The residue that stands out in this site is a tryptophan on the target's surface, one of three crowded into a short aromatic, partly basic stretch of helix. Around it lie greasy leucines and phenylalanines, with arginines and a few acids at the edges. The target is a bacterial methyltransferase domain-containing protein, and the binder is a 67-residue helical minibinder. Every structure here is a computer model, and whether a mutation helped, hurt or did nothing was also judged by computation, not at the bench.

Target: MPASDASILLRLLRGQPRRGSHAQRLQAFYAPQAAAYDSFRERLLHGRRELIAMLDPVAGERIVELGAGTGRNLLFFGDRLAALEQATLVDLCPALLERARERTAKMPNVDVIEDDASRWRPSQPVDCVYLSYALTMIPDWRAAIDNAIAMLRPGGRLGVVDFYVSAARPEAGLVRHGPLTRWFWPRWFGHDGVHPNPEHLALLRARLPDHRLIETRAPVPYLPGLRMPCYRFVGRVGGVRSTPA

Starting binder: MTEKERILFALAFARLEETGNPEPFIELVEFGIISKEEFKELYDYAKENGLDIAEEMKKFYDKKFNQ

In silico complex, binder last:
């Protein structure tokens, strides 16, 4: 959406318009932008490619995506996907997984599993587990985090990218968000069933003290001046060489 | 809430956060995009957190809706 469109909307929102004519102009203005809004939702999910880069998958590894939806994050692996020993996509929603199976039909090293992210376990430990914009949609997110860690081999890593809103008084080293940010974003995302929760990052840090964390504020498409809090986290479980006998 | 209404909601929030001006939120209530109950929740939250905007929110709301 061009910058002038956002400026026009802000002027109308400042409360100077005649009621009927301004509402009609707003509706007419957005009607031809329906396709742009679909792109808006996809562009809102910042950091997905960067999470895969941080995870740095290598040939021969086994990886799991929990809450994989339609499997679109596999695109960020590029040529590395075929070199993996196995990639497993786990989700509860049959309709989303139908699309995931279509996407992966020609990928012999990809499995698509209809199961609960908080309970499903692979037949053997894996090198990497990640959740990409999934934790904020999982009701039993504590169990999902603990389950993800439990399926990792020693020295394996857990990656998470997601929306984030801080506690009022977050742990030292975490970004503190103001009261209005803490009020607004949960409500705005809640309309999509997405629930940013400061406890997600707190638990990840507590469970995986050996980690990298990048908190950021990403631009929101078509809404200049508004920045969305999100993070990328990669934590590593203890390895065989970390505590030799 | 429709996708267009969510964009307007985000714009009203950006204005409130940037300038402290509650008028865009009040416009959303008038247009039916945000309910009076939802606006009251924000007002109560602003009061509970000691935010200076709470007085302006009540003032502009009463001027628009309650005389």
């Amino acid at each position: 959406m061009p910058a002038s469109d956002a400026s026009i909307l802000l002027r109308l929102l400042r409360g100077q318009p005649r009621r009927g004519s301004h509402a009609q102009r707003l509706q007419a203005f957005y009607a031809p932008q329906a396709a742009a809004y679909d792109s808006f939702r996809e562009r809102l999910l910042h950091g997905r490619r960067e999470l895969i880069a941080m995870l740095d998958p290598v040939a021969g590894e086994r990886i799991v995506e929990l809450g994989a939806g339609t499997g679109r994050n596999l695109l960020f692996f590029g040529d590395r996907l075929a070199a993996l020993e196995q990639a497993t996509l786990v989700d509860l929603c049959p309709a989303l997984l139908e699309r995931a199976r279509e996407r992966t039909a020609k990928m012999p090293n990809v499995d698509v599993i209809e199961d609960d992210a908080s309970r499903w376990r692979p037949s053997q430990p894996v090198d990497c587990v990640y959740l990409s914009y999934a934790l904020t949609m999982i009701p039993d997110w504590r169990a999902a985090i603990d389950n993800a860690i439990a399926m990792l081999r020693p020295g394996g890593r857990l990656g998470v990218v997601d929306f984030y809103v801080s506690a009022a008084r977050p742990e030292a080293g975490l970004v503190r968000h103001g009261p209005l940010t803490r009020w607004f974003w949960p409500r705005w995302f809640g309309h999509d069933g997405v629930h940013p929760n400061p406890e997600h990052l707190a638990l990840l840090r507590a469970r995986l003290p050996d980690h990298r964390l990048i908190e950021t504020r990403a631009p929101v498409p078509y809404l200049p001046g508004l920045r969305m809090p999100c993070y990328r986290f990669v934590g590593r479980v203890g390895g065989v060489r970390s505590t030799p006998a | 809430m429709t996708e267009k209404e969510r964009i307007l909601f985000a714009l009203a929030f950006a204005r409130l956060e940037e300038t402290g001006n509650p008028e865009p939120f009040i416009e959303l209530v008038e247009f039916g995009i945000i309910s009076k109950e939802e606006f009251k929740e924000l007002y109560d939250y602003a009061k509970e957190n000691g935010l200076d905007i709470a007085e302006e929110m009540k003032k502009f709301y009463d001027k628009k809706f309650n005389q």

The three tryptophans are the target's W183, W185 and W188. In the starting model, binder helix 1 does most of the work: F9 and F13 sit against the target's aromatic helix, while R6 pairs with the target's D192. Helix 3 adds L42 and Y45 against W183. Each mutant below carries one mutation and is compared with the working design at that point.

The first mutation was F13V, on helix 1. F13 packed against the target's L180, F184 and L226. The F13V variant showed much reduced predicted binding to the target, so F13 stayed. The model no longer placed V13 with any confidence. Valine is smaller and has no ring, so it probably fills this greasy pocket poorly.

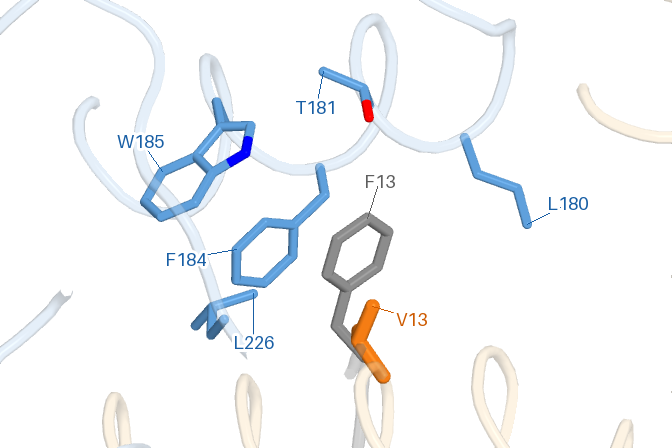
F13V laid onto the earlier design's pose, with the old side chain in gray, the new one in orange and target residues L180, T181, F184, W185 and L226 in blue. In every panel, a dashed line is a polar contact in that particular model; the discussion ignores those that don't recur across predictions.

Next came A10P, one turn back on the same helix. A10 was a small contact against the target's W188. With A10P, the binder is predicted to bind far less tightly, and the mutation was dropped. No reliable placement came out for P10. Proline in the middle of a helix usually disrupts it, and this helix carries much of the interface, which is the likely problem.

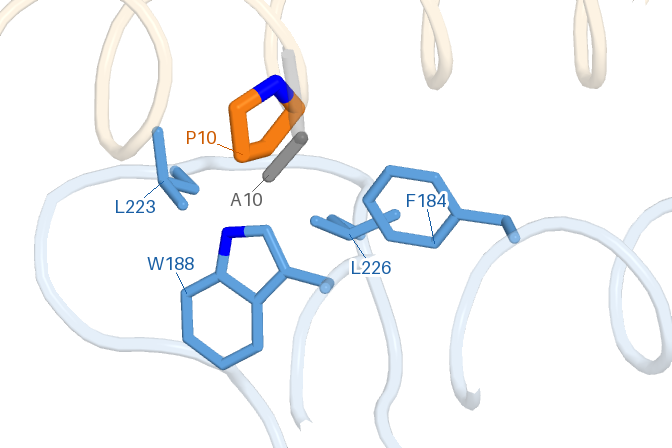
A10P in close-up, with target residues F184, W188, L223 and L226.

The third mutant was E23D, on helix 2. E23 had no lasting contact with the target, and the swap keeps the negative charge while shortening the side chain. Given E23D, the variant is expected to fall far short of the working design in binding the target, so E23 was kept. The pose became unreliable, but the contacts don't say why such a mild change at a non-contacting position would cost so much.

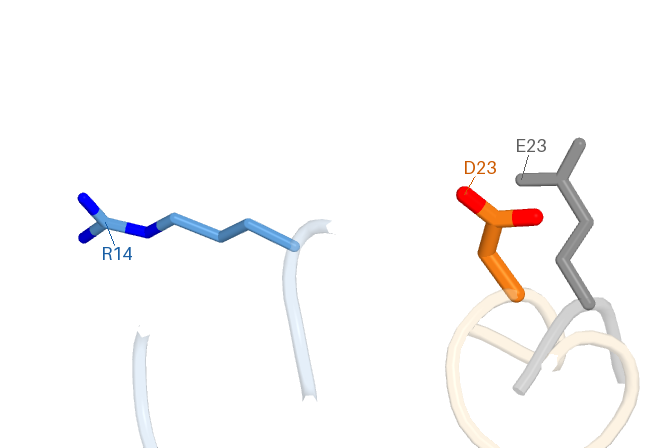
E23D in close-up, with target residue R14.

Y45F, on helix 3, removes one hydroxyl. Y45 packed on the target's P179 and W183, and its side chain hydrogen-bonded to the backbone of P179. What Y45F does to predicted binding is leave it about as it was, so the working design was not changed. F45 still packed on P179 and W183 but lost the hydrogen bond, and the R6 side chain also lost its bond to the backbone of W188. The ring seems to matter more here than the hydroxyl.

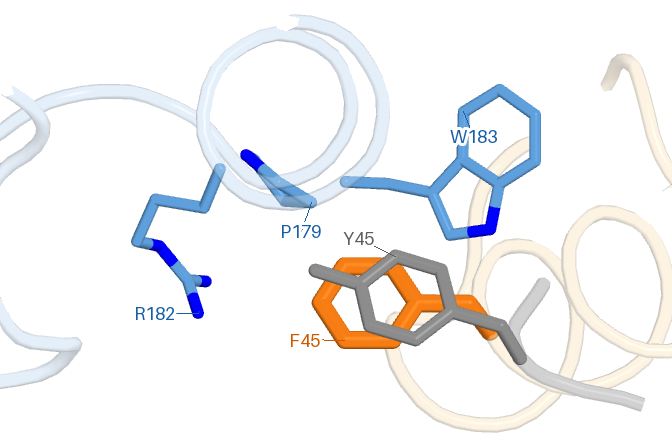
Y45F in close-up, with target residues P179, R182 and W183.

A10L went back to position 10, where alanine touched only the target's W188. Annotation for the binder: A10L is predicted to make it bind the target better, and it became the new working design. L10 reached F40, F184, W185, W188, L223 and L226 on the target. The pose also shifted, with binder F25 now packing on W183 and Y45 hydrogen-bonding to R182. The longer greasy side chain probably fills space that alanine left open, though the shift may have contributed.

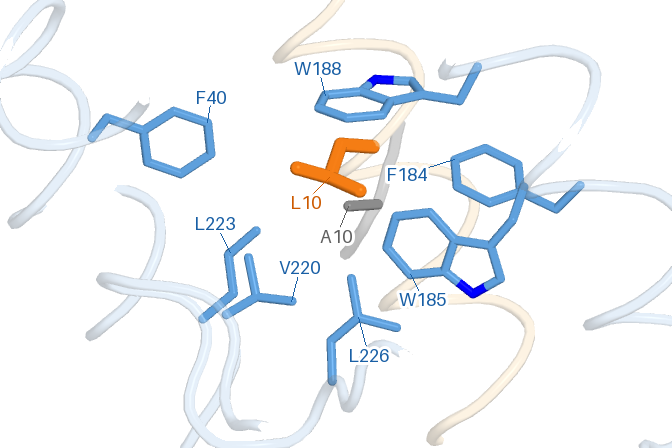
A10L in close-up, with target residues F40, F184, W185, W188, V220, L223 and L226.

L51F sits in the loop before helix 4. L51 packed on the target's P179 and L180. The L51F variant showed strongly reduced binding in the predictions, so L51 stayed. F51 still packed on the same two residues, so the contact list doesn't explain the drop. The bulkier ring may simply fit less well there.

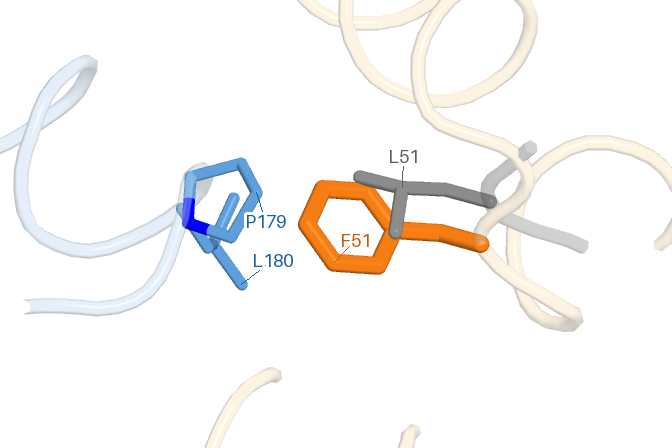
L51F in close-up, with target residues P179 and L180.

R15E, on helix 1, reverses a charge. In the working design of that moment, R15 had no steady contact with the target. With R15E, the binder is expected to bind about as tightly as before, and the mutation was not carried forward. E15 picked up a hydrogen bond to the target's S4, and binder R6 gained one to Y37. Polar bonds at the rim often bring little net gain, since water competes for them.

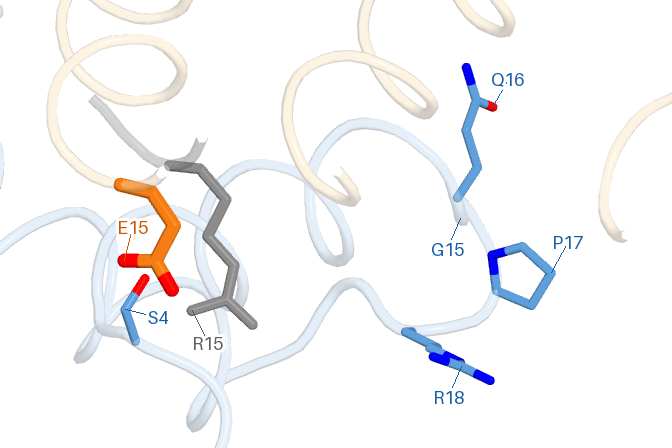
R15E in close-up, with target residues S4, G15, Q16, P17 and R18.

R6Y replaces the arginine that formed a salt bridge with the target's D192. R6 also packed on W188 and D192 and hydrogen-bonded to W188 through its own backbone, with the target's R41 uncomfortably close by. Given R6Y, the variant is predicted to fall well short of the working design, so R6 was retained. Y6 had no dependable placement. Tyrosine is neutral, so it can't replace the salt bridge, and that is the likeliest cost.

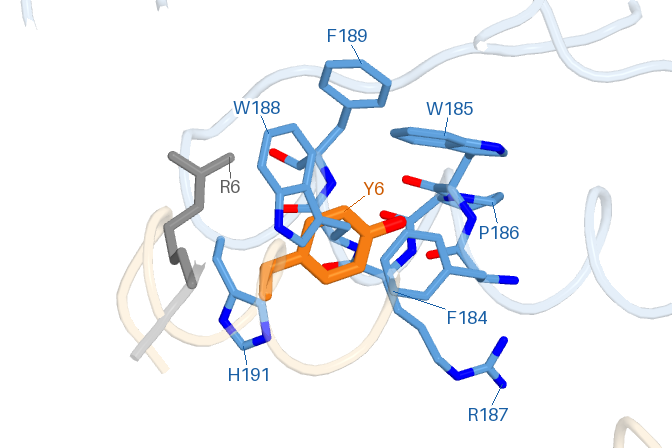
R6Y laid onto the earlier design's pose, with target residues F184, W185, P186, R187, W188, F189 and H191.

L42Y, on helix 3, changes a leucine that packed on the target's W183. What L42Y does to predicted binding is weaken it severely, and L42 was kept. The model lost confidence in where Y42 goes. A larger side chain with a polar hydroxyl is probably harder to bury against that tryptophan.

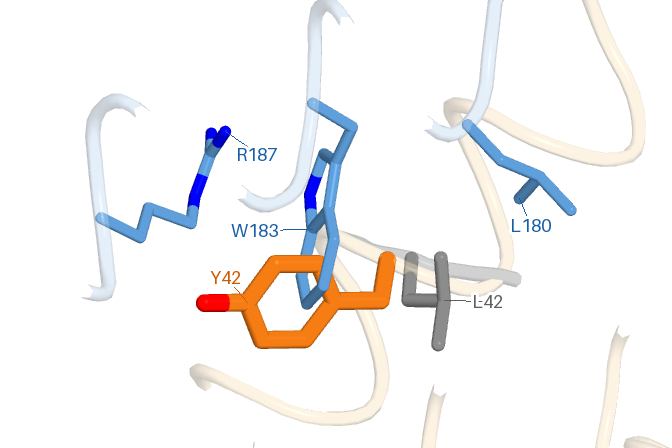
L42Y laid onto the earlier design's pose, with target residues L180, W183 and R187.

E27L, on helix 2, swaps a charge for a greasy side chain. E27 made no steady contact with the target. Annotation for the binder: E27L is predicted to make it bind the target no differently, so E27 stayed. L27 made no steady contact either. Elsewhere, A14 began packing on the target's L223, and binder E3 moved out of its like-charge proximity to D192. A side chain that touches nothing before or after has little obvious way to matter.

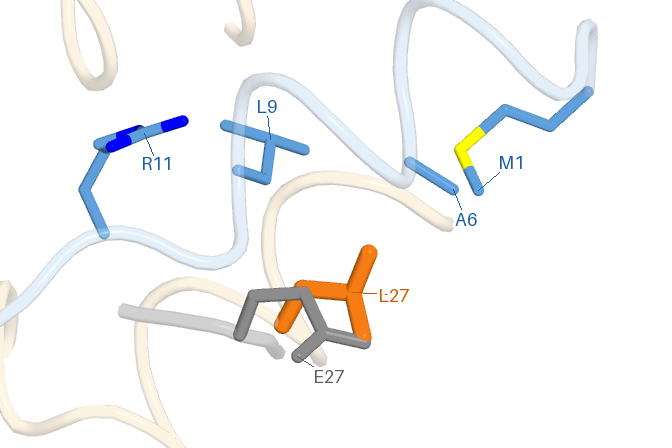
E27L in close-up, with target residues M1, A6, L9 and R11.

E30S, also on helix 2, removes another acid with no steady target contact. The E30S variant showed essentially unchanged predicted binding, and the working design stood. S30 was just as idle. R6 gained a hydrogen bond to the target's Y37, and E3 again moved away from D192, but neither change appears to have counted for much.

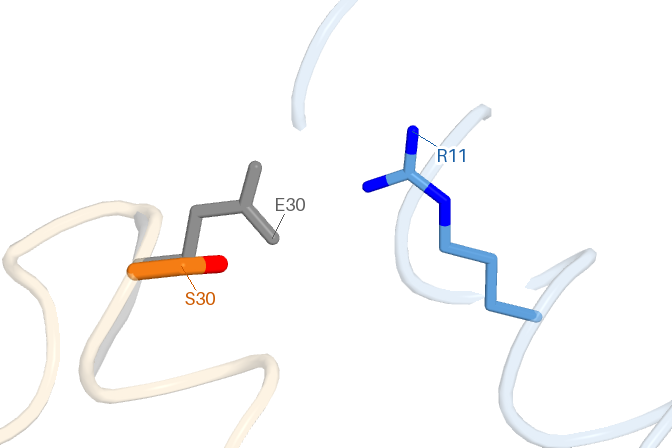
E30S in close-up, with target residue R11.

E38T is on helix 3, where E38 only grazed the target's W183 and H191. With E38T, the binder is predicted to bind more tightly, and the mutation was carried forward. T38 now packed on W183. The pose shifted as well: F25 let go of W183, and E3 no longer crowded D192. A smaller, uncharged side chain with a methyl group likely suits the face of a tryptophan better than a carboxylate does.

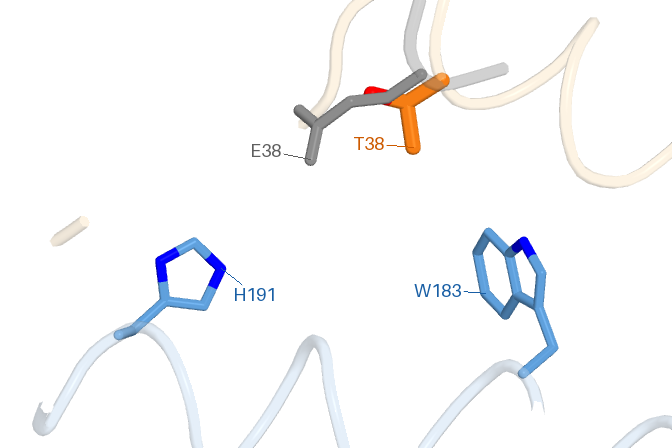
E38T in close-up, with target residues W183 and H191.

I7F, on helix 1, exchanges an isoleucine that packed on the target's Y37. Given I7F, the variant is expected to surpass the working design in binding the target, so F7 was adopted. F7 packed on F29, F40, Y222 and L223 instead. The larger aromatic ring probably covers more of this mostly aromatic patch.

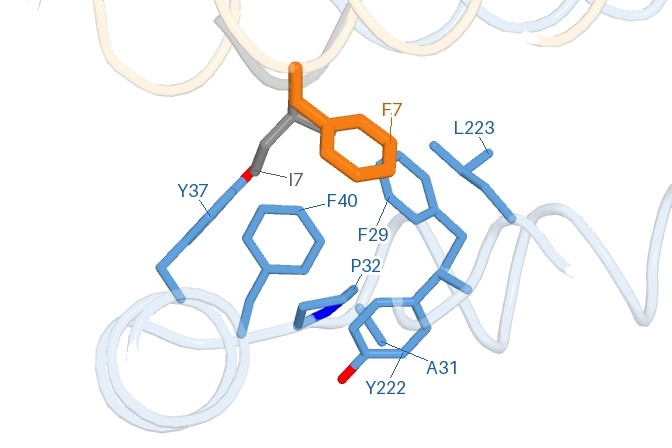
I7F in close-up, with target residues F29, A31, P32, Y37, F40, Y222 and L223.

R15G returned to position 15. By this stage R15 was engaged: its side chain hydrogen-bonded to the backbone of the target's L12 and R14 and packed on L13. What R15G does to predicted binding is weaken it drastically, and R15 was kept. G15 had no trustworthy pose. Glycine has no side chain to make those contacts and also tends to loosen helices, so either effect could be to blame.

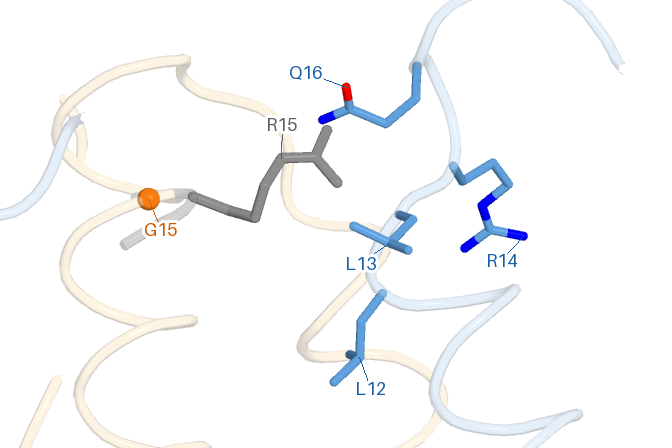
R15G laid onto the earlier design's pose, with target residues L12, L13, R14 and Q16.

R6Y was then tested again, in the improved background. R6 still held its salt bridge to the target's D192, packed on W188, and bonded to W188 through both its backbone and its side chain. Annotation for the binder: R6Y is predicted to make it bind the target much worse, so R6 stayed once more. This time Y6 was placed, packing on Y37, W188 and H191 and hydrogen-bonding to D192 and the backbone of W188. With so many contacts present, the missing positive charge opposite D192 is the most plausible loss.

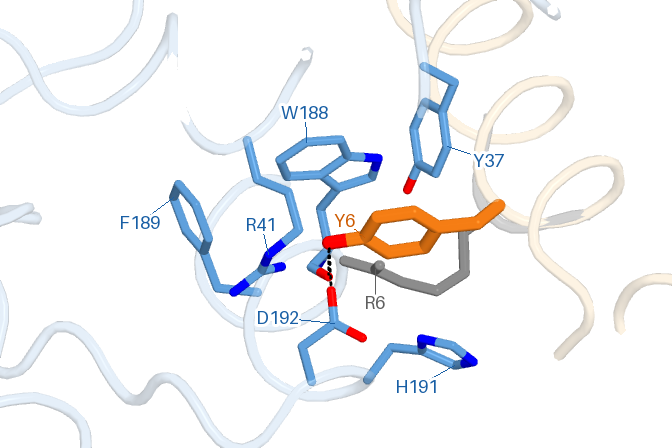
R6Y in close-up, with target residues Y37, R41, W188, F189, H191 and D192.

The best design overall therefore carries A10L, E38T and I7F, and is predicted to bind far better than the starting binder.

Final binder: MTEKERFLFLLAFARLEETGNPEPFIELVEFGIISKETFKELYDYAKENGLDIAEEMKKFYDKKFNQ

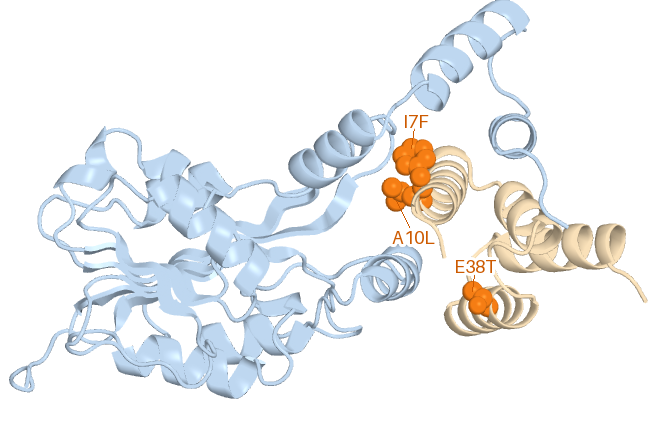
The whole final complex, with the target in pale blue, the binder in pale orange and the side chains that differ from the start as orange spheres.

So what does this target want? The predictions favor a helix 1 that is intact and greasy, with one well-placed positive charge. Position 7 favors a large aromatic over isoleucine, and position 10 a leucine over alanine, with proline a clear thing to avoid. Position 13 should keep its phenylalanine, since valine did badly. Position 6 wants arginine facing the target's D192; tyrosine failed in two backgrounds, even when it made plenty of contacts.

On helix 3, W183 favors modest, uncharged partners: leucine rather than tyrosine at 42, and threonine rather than glutamate at 38. At 45 an aromatic ring is enough, with or without the hydroxyl. Leucine is the safer choice at 51.

Position 15 is less settled. Glutamate was tolerated when R15 was idle, glycine was not once R15 was engaged, and glutamate wasn't retested there. The same caution applies to E27 and E30: replacing them looked neutral while they touched nothing, but in the final model both form salt bridges with the target's R11, and E27 with R14 too. E23 is best left alone, for reasons the contacts don't reveal.